# Fitting a minibinder to lumazine synthase

The site on this target, 6,7-dimethyl-8-ribityllumazine synthase from Balneolaceae, poses a mixed chemical problem. Aromatic and aliphatic side chains lie among acidic ones and stretches of loop backbone, so a binder must cover greasy surface without stranding polar groups.

Target sequence: MKNHRTLKASVEDPDSTIGIVVAKWNSFITDELLAGALEVLHQKGIEDERVVVVRCPGAYEIPFIARQLLPKVDGVITLGAVIRGDTPHFHYVCDAANRGITELNIQGNKPVVFGVLTTDNIEQAQQRAGIVESGKGNKGAEAALALLEMIDLNHQISQL

Starting binder, 63 residues: GEEKRRIRADFMRVFRVLYEQRKRVSAERAERILRAFADDNAEYFPDDGDRLIAALIDRYINN

The two are predicted to dock like this:
Amino acid sequence: MKNHRTLKASVEDPDSTIGIVVAKWNSFITDELLAGALEVLHQKGIEDERVVVVRCPGAYEIPFIARQLLPKVDGVITLGAVIRGDTPHFHYVCDAANRGITELNIQGNKPVVFGVLTTDNIEQAQQRAGIVESGKGNKGAEAALALLEMIDLNHQISQL
Amino acid sequence: GEEKRRIRADFMRVFRVLYEQRKRVSAERAERILRAFADDNAEYFPDDGDRLIAALIDRYINN
């Protein structure tokens, strides 16, 4: 099959409006995820006034805020850091965030990308927030790139 | 008690990771990260958070 249509995303659409939900819990990590995401958006030409950042208490609250943002933006980046502790709270919070974000993508028509770290310890979170050299990059920056790609694919699909 | 000791141990663990990478992570960025941790946990740093951070950053700069 050589004549099928292949859609390729462009991440250089400066007219996109971007929502970011960032959890305040573990802000020493999530502030760095946010910085990484904002740097990518800037590098890709998204003007400051097209970015809406909302801080929420923890990762559990992310799906609600993302849902409230979706009518106002072209897509949402979700940023959080859930670090495993002594109790089952870790599993409840991770499950709530994952299921909520998945449901928003299934039931909606605008992308919501998962930039929530779920790690066994602080060191793993620092490695994934671009704080230290680890080869793992900044997951907030990666989420921003993924969102721009998904927004562009969504637009192209809508034109079919 | 136990929670305070755990939180302050976590703070020191955050510092150790930054310190190991101090040639790549600026003192300004390290200080911002430590202040964010202390602010998130302010009740466990009631009297000495600023002094502790200043001492750790001094060590960060001067080895």

All structures and outcomes here are computed, and none has been measured experimentally.

At the start, the binder's first helix runs along target I122, E123, Q126, V132 and E133, and its second covers target S27, F28, E32 and I131. Each step mutates the current lead, the best design so far. Mutations always refer to the binder.

## Step 1

Q: Is V14I/D40E/N41H predicted to bind better or worse than the starting design?

A: Better, and it becomes the current lead. Binder I14 packs against target F28 and I122, as valine did. The longer E40 trades contacts centred on target S27 for packing on W25 and hydrogen bonds to the N26 and S27 backbone. Binder H41 also meets target W25, where asparagine had no steady contact. Covering this tryptophan plausibly helps, though the mutations are not separated here.

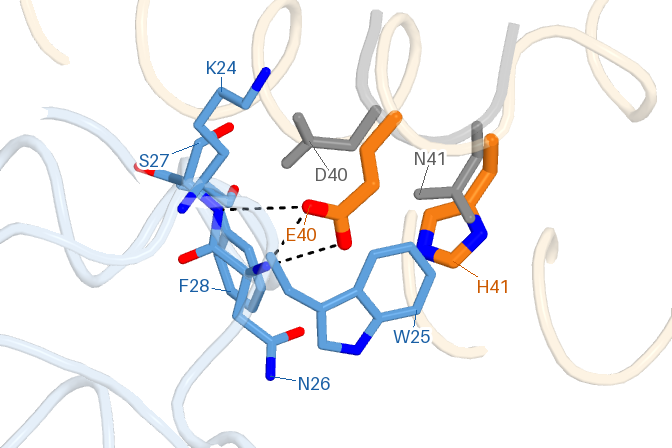
D40E and N41H beside target W25, N26 and S27, with old side chains gray, new ones orange and target residues blue. Each close-up shows one of several predicted models, with close polar atoms joined by dashes; the text follows the consensus of the predictions, so the two can differ.

## Step 2

Q: Where does R24Y/H41V stand relative to the current lead?

A: Behind it in predicted binding. In the lead, binder R24 forms a salt bridge with target E133, and H41 rests on target W25. Tyrosine lacks the charge and valine the ring, but the variant has no reliable modelled placement to show which matters.

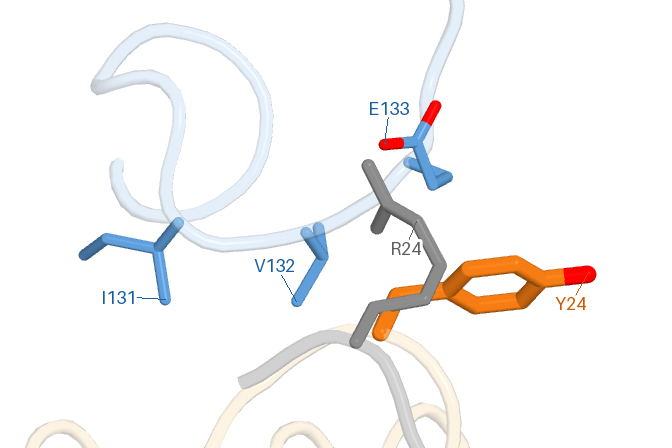
R24Y near target I131, V132 and E133.

## Step 3

Q: Does R6A/E40D hold the target more tightly?

A: Seemingly not; its predicted grip loosens, and its position becomes uncertain. Alanine cannot keep binder R6's salt bridge to target D86, and aspartate may be too short to reproduce E40's contacts with the target's W25 loop. Either could contribute.

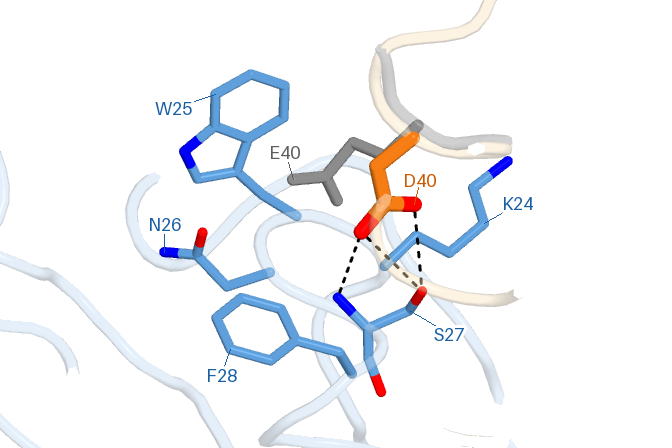
E40D beside target W25, N26 and S27.

## Step 4

Q: What is the expected outcome of R24H/S26P?

A: Probably improved binding, so both mutations are carried forward. Binder H24 gives up the salt bridge to target E133 but still packs against it, and binder Q21 gains packing there too. Loop position 26 has no steady target contact before or after, though proline might stiffen the turn between helices. Neither mutation can be credited alone.

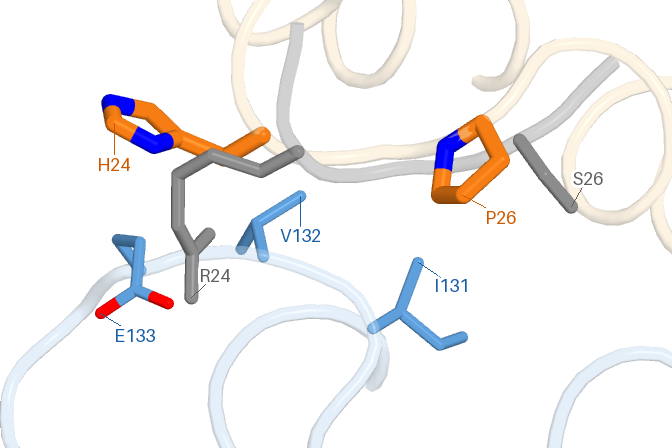
R24H and S26P, with target I131, V132 and E133.

## Step 5

Q: Is R29H/I33R/E40Y expected to enhance or reduce affinity?

A: It is expected to reduce it greatly, with no dependable binding arrangement. Three second-helix contacts are at stake. Binder R29 pairs with target E32 and bonds to the G130 backbone, I33 packs on target F28, E32 and I131, and E40 holds the target's W25 loop. Putting a charge into I33's largely greasy seat is one plausible cost.

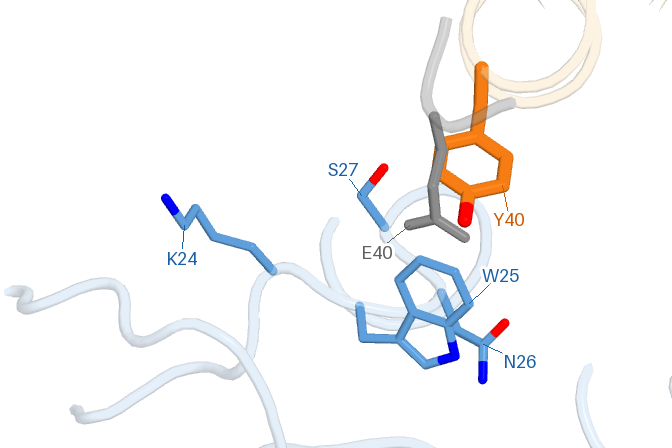
E40Y laid onto the earlier design's pose, near target W25, N26 and S27.

## Step 6

Q: Would I14Q/E40T bind better or worse than the current lead?

A: Far worse, by prediction, and the model cannot place it convincingly. Glutamine brings a polar amide to where binder I14 meets hydrophobic target F28 and I122. Threonine lacks the reach and charge that E40 probably uses at the target's N26 backbone.

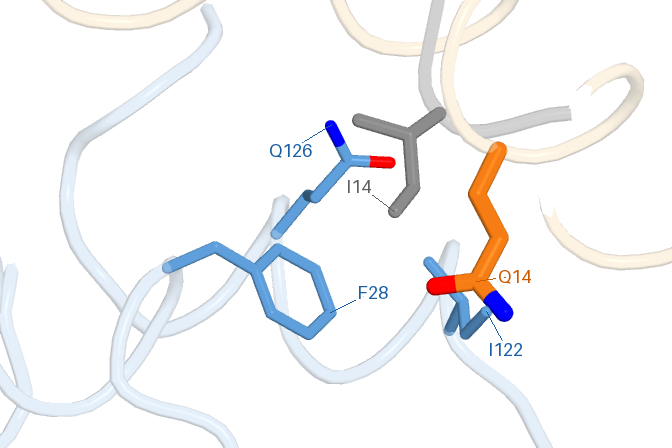
I14Q overlaid on the earlier design's pose, with target F28, I122 and Q126.

## Step 7

Q: Where does I14V stand against the current lead?

A: Level with it in predicted binding, and I14 stays. Valine still packs on target F28 and I122, although this position's backbone hydrogen bond to target Q126 disappears, as does binder Q21's packing on target E133. Either branched hydrophobe seems adequate, suggesting that step 1 owed more to positions 40 and 41.

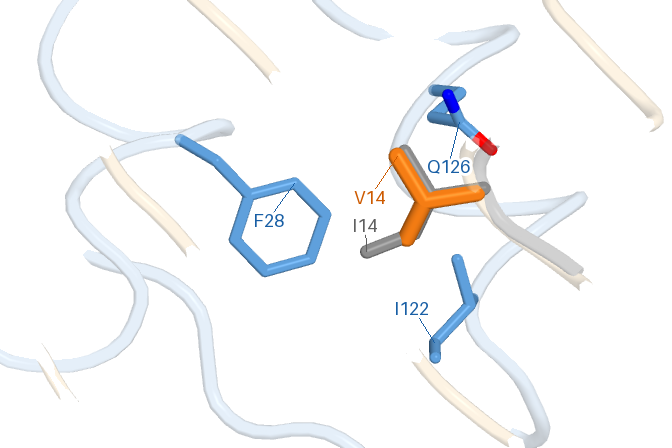
I14V against target F28, I122 and Q126.

## Step 8

Q: Does Q21N hold on to the target more tightly?

A: Seemingly yes, by a large predicted margin, and it becomes the current lead. Asparagine, one methylene shorter, keeps the packing on target V132 and the hydrogen bond to the E133 backbone, while shedding the packing on E133. Binder V25 now reaches target I131. The shorter amide may let this end of the helix settle closer to the target loop.

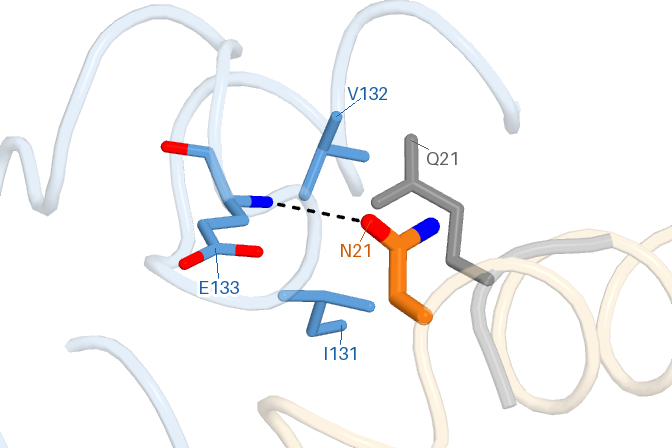
Q21N beside target I131, V132 and E133.

## Step 9

Q: What binding outcome is expected for N21Q/E40Y?

A: Probably much diminished binding, with no settled position on the target. Restoring glutamine beside target V132 undoes step 8, which could explain the drop by itself. Tyrosine also replaces the binder carboxylate that bonds to target N26's backbone, at an unknown separate cost.

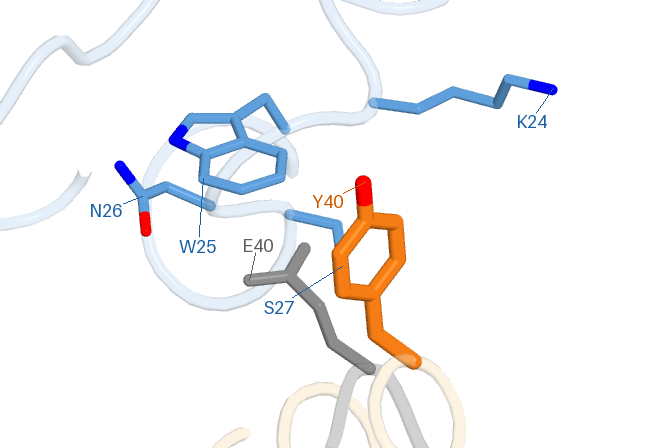
E40Y near target W25, N26 and S27.

## Step 10

Q: Is M12Q/R51E expected to raise or lower affinity?

A: It is expected to do neither, and the lead stays. Binder positions 12, in the first helix, and 51, in the third, have no steady target contact before or after. That probably explains why even a charge reversal is tolerated.

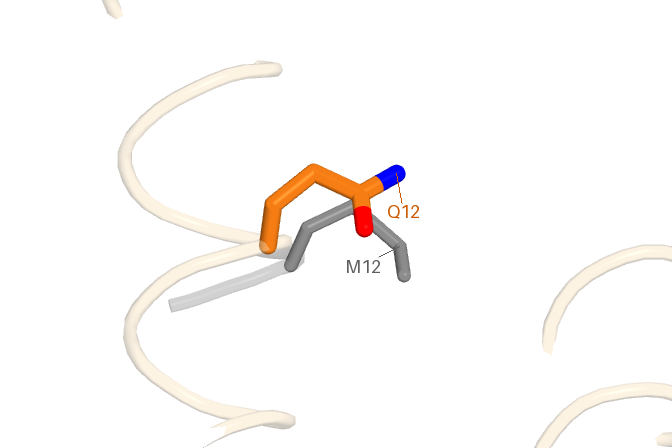
M12Q, with no target residue close enough to draw.

## Step 11

Q: Is R5A/M12Q/R51E predicted to bind better or worse than the current lead?

A: Neither; it is about the same and is not kept. The additional mutation removes a charge early in the binder's first helix, where neither arginine nor alanine engages the target steadily.

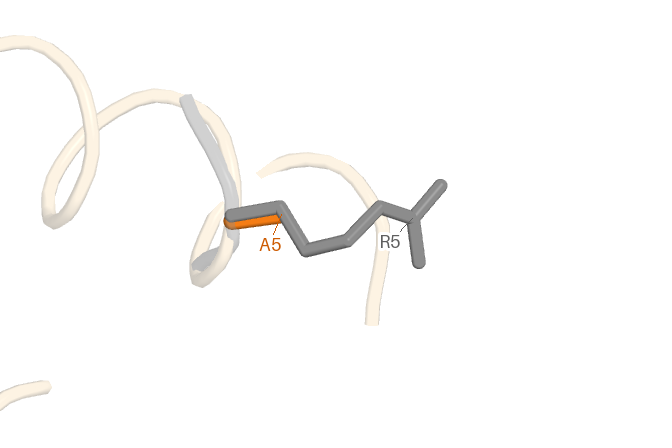
R5A, with no target residue within drawing range.

## Step 12

Q: How does R13P/A36G compare with the current lead?

A: It falls far behind in predicted binding. Binder R13's salt bridge to target E123 and A36's packing on target F28 both dwindle to glancing contacts. Proline and glycine also tend to destabilize helices, so the damage may extend to the binder's fold.

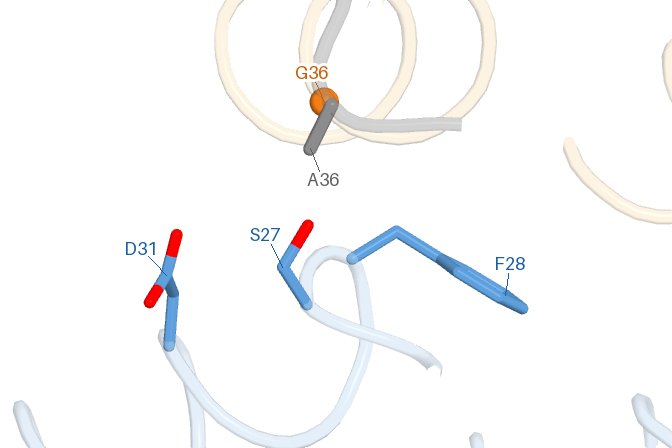
A36G beside target S27, F28 and D31.

## Step 13

Q: Does A38V grip the target more tightly?

A: Seemingly not; its predicted grip stays similar, and the lead is unchanged. Although neighbouring binder F37 packs on target F28, neither alanine nor valine at 38 makes steady contact, so the added bulk appears to cover no target surface.

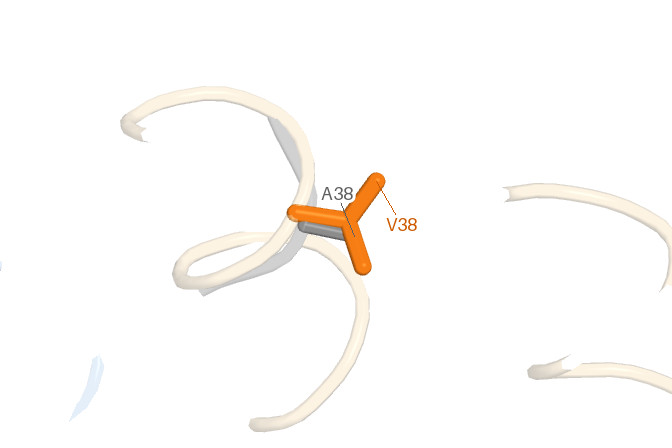
A38V, with no target residue near enough to show.

## Step 14

Q: What is the expected outcome of R29Y?

A: Probably a large loss of binding. Tyrosine hydrogen-bonds to target E32 and packs on E32 and I131, but arginine's salt bridge and its bond to the target G130 backbone are gone. Binder N21 loses its hydrogen bond, V25 leaves target I131, and binder E20 nears the like-charged target E123. Extra packing by binder V17 does not compensate. Arginine seems to position the wider interface.

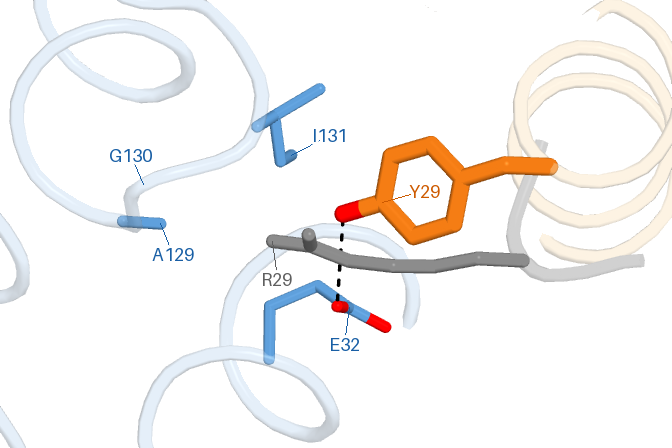
R29Y among target E32, G130 and I131.

## Step 15

Q: Is E3M expected to enhance or reduce affinity?

A: Neither, by prediction, so E3 stays. Near the binder's N-terminus, neither the acid nor the hydrophobic methionine finds a steady partner on the target.

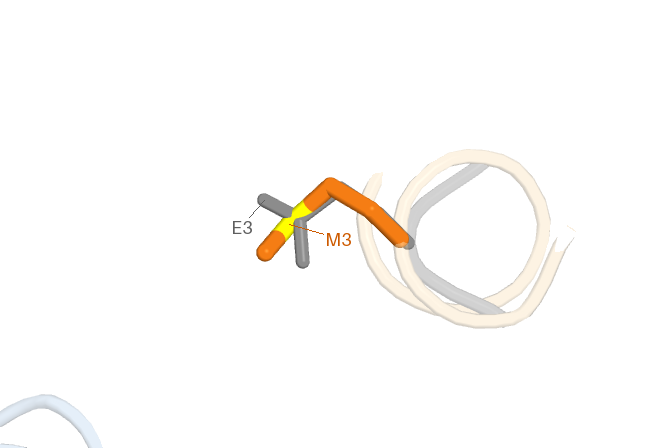
E3M, with no target residue close enough to appear.

## Step 16

Q: Would I14V/I33V/A36M bind better or worse than the current lead?

A: Predicted binding drops sharply. Binder V14 keeps its hydrophobic partners, V33 loses contact with target E32, and M36 extends past target F28 to D31. Binder R32 gains a salt bridge to target E32 and V17 packs more widely, yet N21's hydrogen bond and V25's packing vanish, as in step 14. Since I14V was neutral on an earlier lead, the size changes at 33 and 36 are likelier causes.

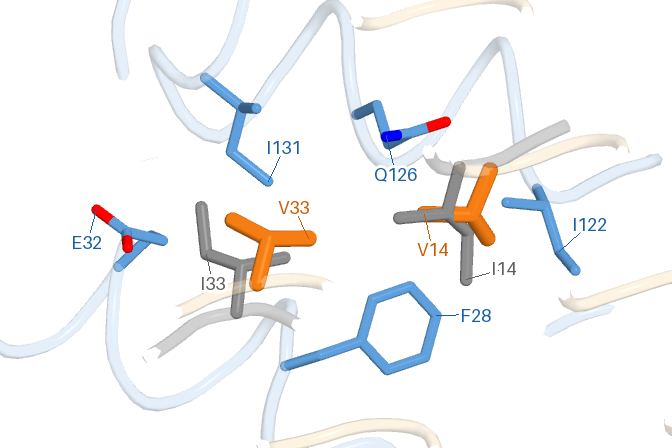
I14V and I33V with target F28, E32, I122 and I131.

## Step 17

Q: Where does R13Y stand relative to the current lead?

A: Behind it in predicted binding. Tyrosine packs against target E123 and hydrogen-bonds to it, replacing arginine's salt bridge. A neutral donor appears to suit this acid less well than a positive charge.

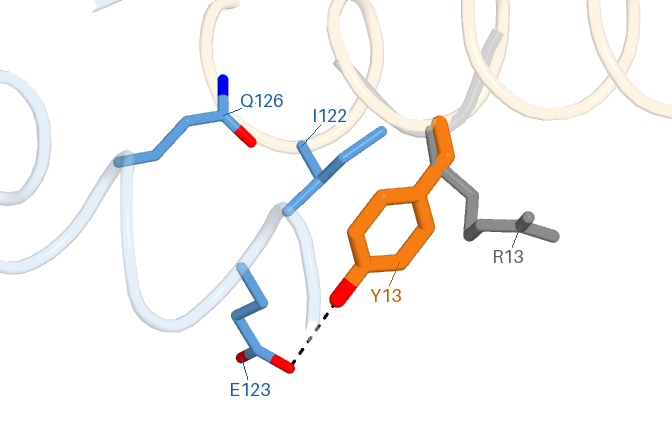
R13Y beside target I122, E123 and Q126.

## Step 18

Q: Does I14W/N21M/E40H hold the target more firmly?

A: Seemingly not; its predicted grip loosens greatly, and no trustworthy placement emerges. Tryptophan may crowd target F28 and I122, methionine lacks N21's amide for the target E133 backbone, and histidine removes the carboxylate facing target N26. Their separate effects are unknown.

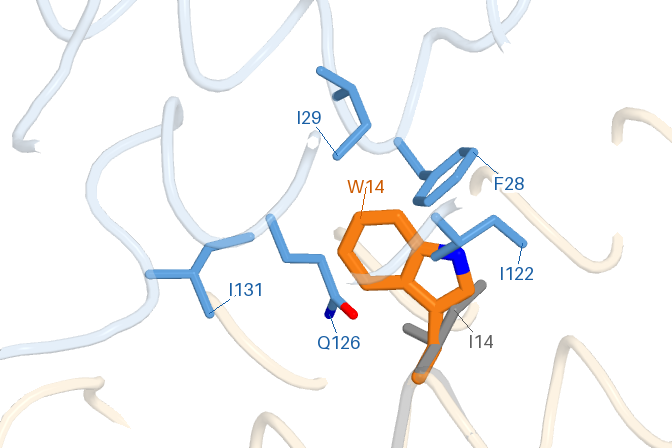
I14W set onto the earlier design's pose, among target F28, I122 and Q126.

## Step 19

Q: What binding outcome is expected for H24D/R29H/A36Y?

A: Probably far weaker binding, with its position unresolved. In the lead, binder H24 bonds to the target G130 backbone and packs on I131 and E133, an acid that aspartate could repel. Histidine at 29 lacks arginine's reach and dependable charge for target E32, while tyrosine at 36 may crowd target F28.

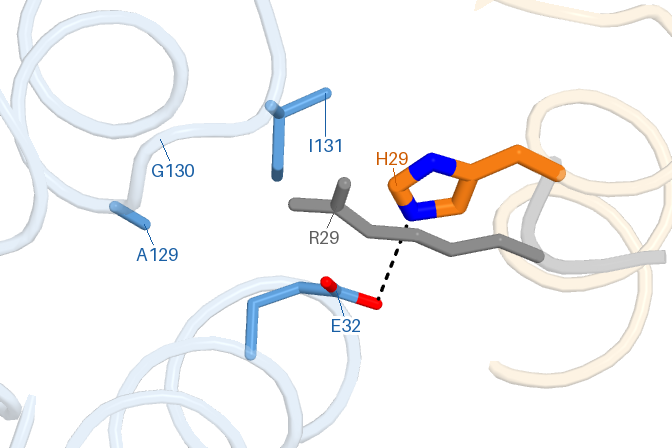
R29H near target E32, G130 and I131.

## What this target wants

The best design is the lead from step 8, carrying V14I/Q21N/R24H/S26P/D40E/N41H. It is predicted to bind far better than the start, with a confidently modelled interface.

Final sequence: GEEKRRIRADFMRIFRVLYENRKHVPAERAERILRAFADEHAEYFPDDGDRLIAALIDRYINN

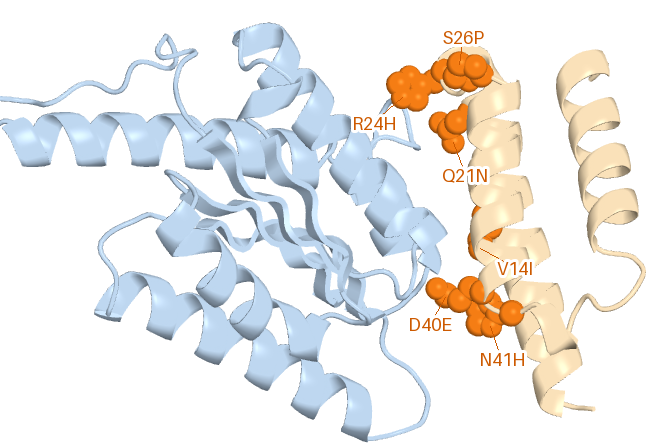
The final complex, with the target pale blue, the binder pale orange and side chains that differ from the start as orange spheres.

The predictions favor a hydrophobic centre over target F28 and I122, built from isoleucine or valine at binder position 14, together with I33, a small A36 and F37. Around it, they favor arginines at binder 13 and 29, facing target E123 and E32. Tyrosine falls short at both, especially 29.

At the target's G130 to E133 loop, the clearest preference is for asparagine over glutamine at binder 21, with H24 and V25 alongside. At the target's W25 loop, binder E40 and H41 are favored, though neither is tested alone.

The predictions argue against neutralizing those arginines or lengthening residue 21. With less certainty, because the mutations come in groups, they discourage polar or bulky residues in the hydrophobic centre, replacing E40, and proline or glycine within the contact helices. The substitutions tried at binder positions 3, 5, 12, 38 and 51 leave predicted binding about the same.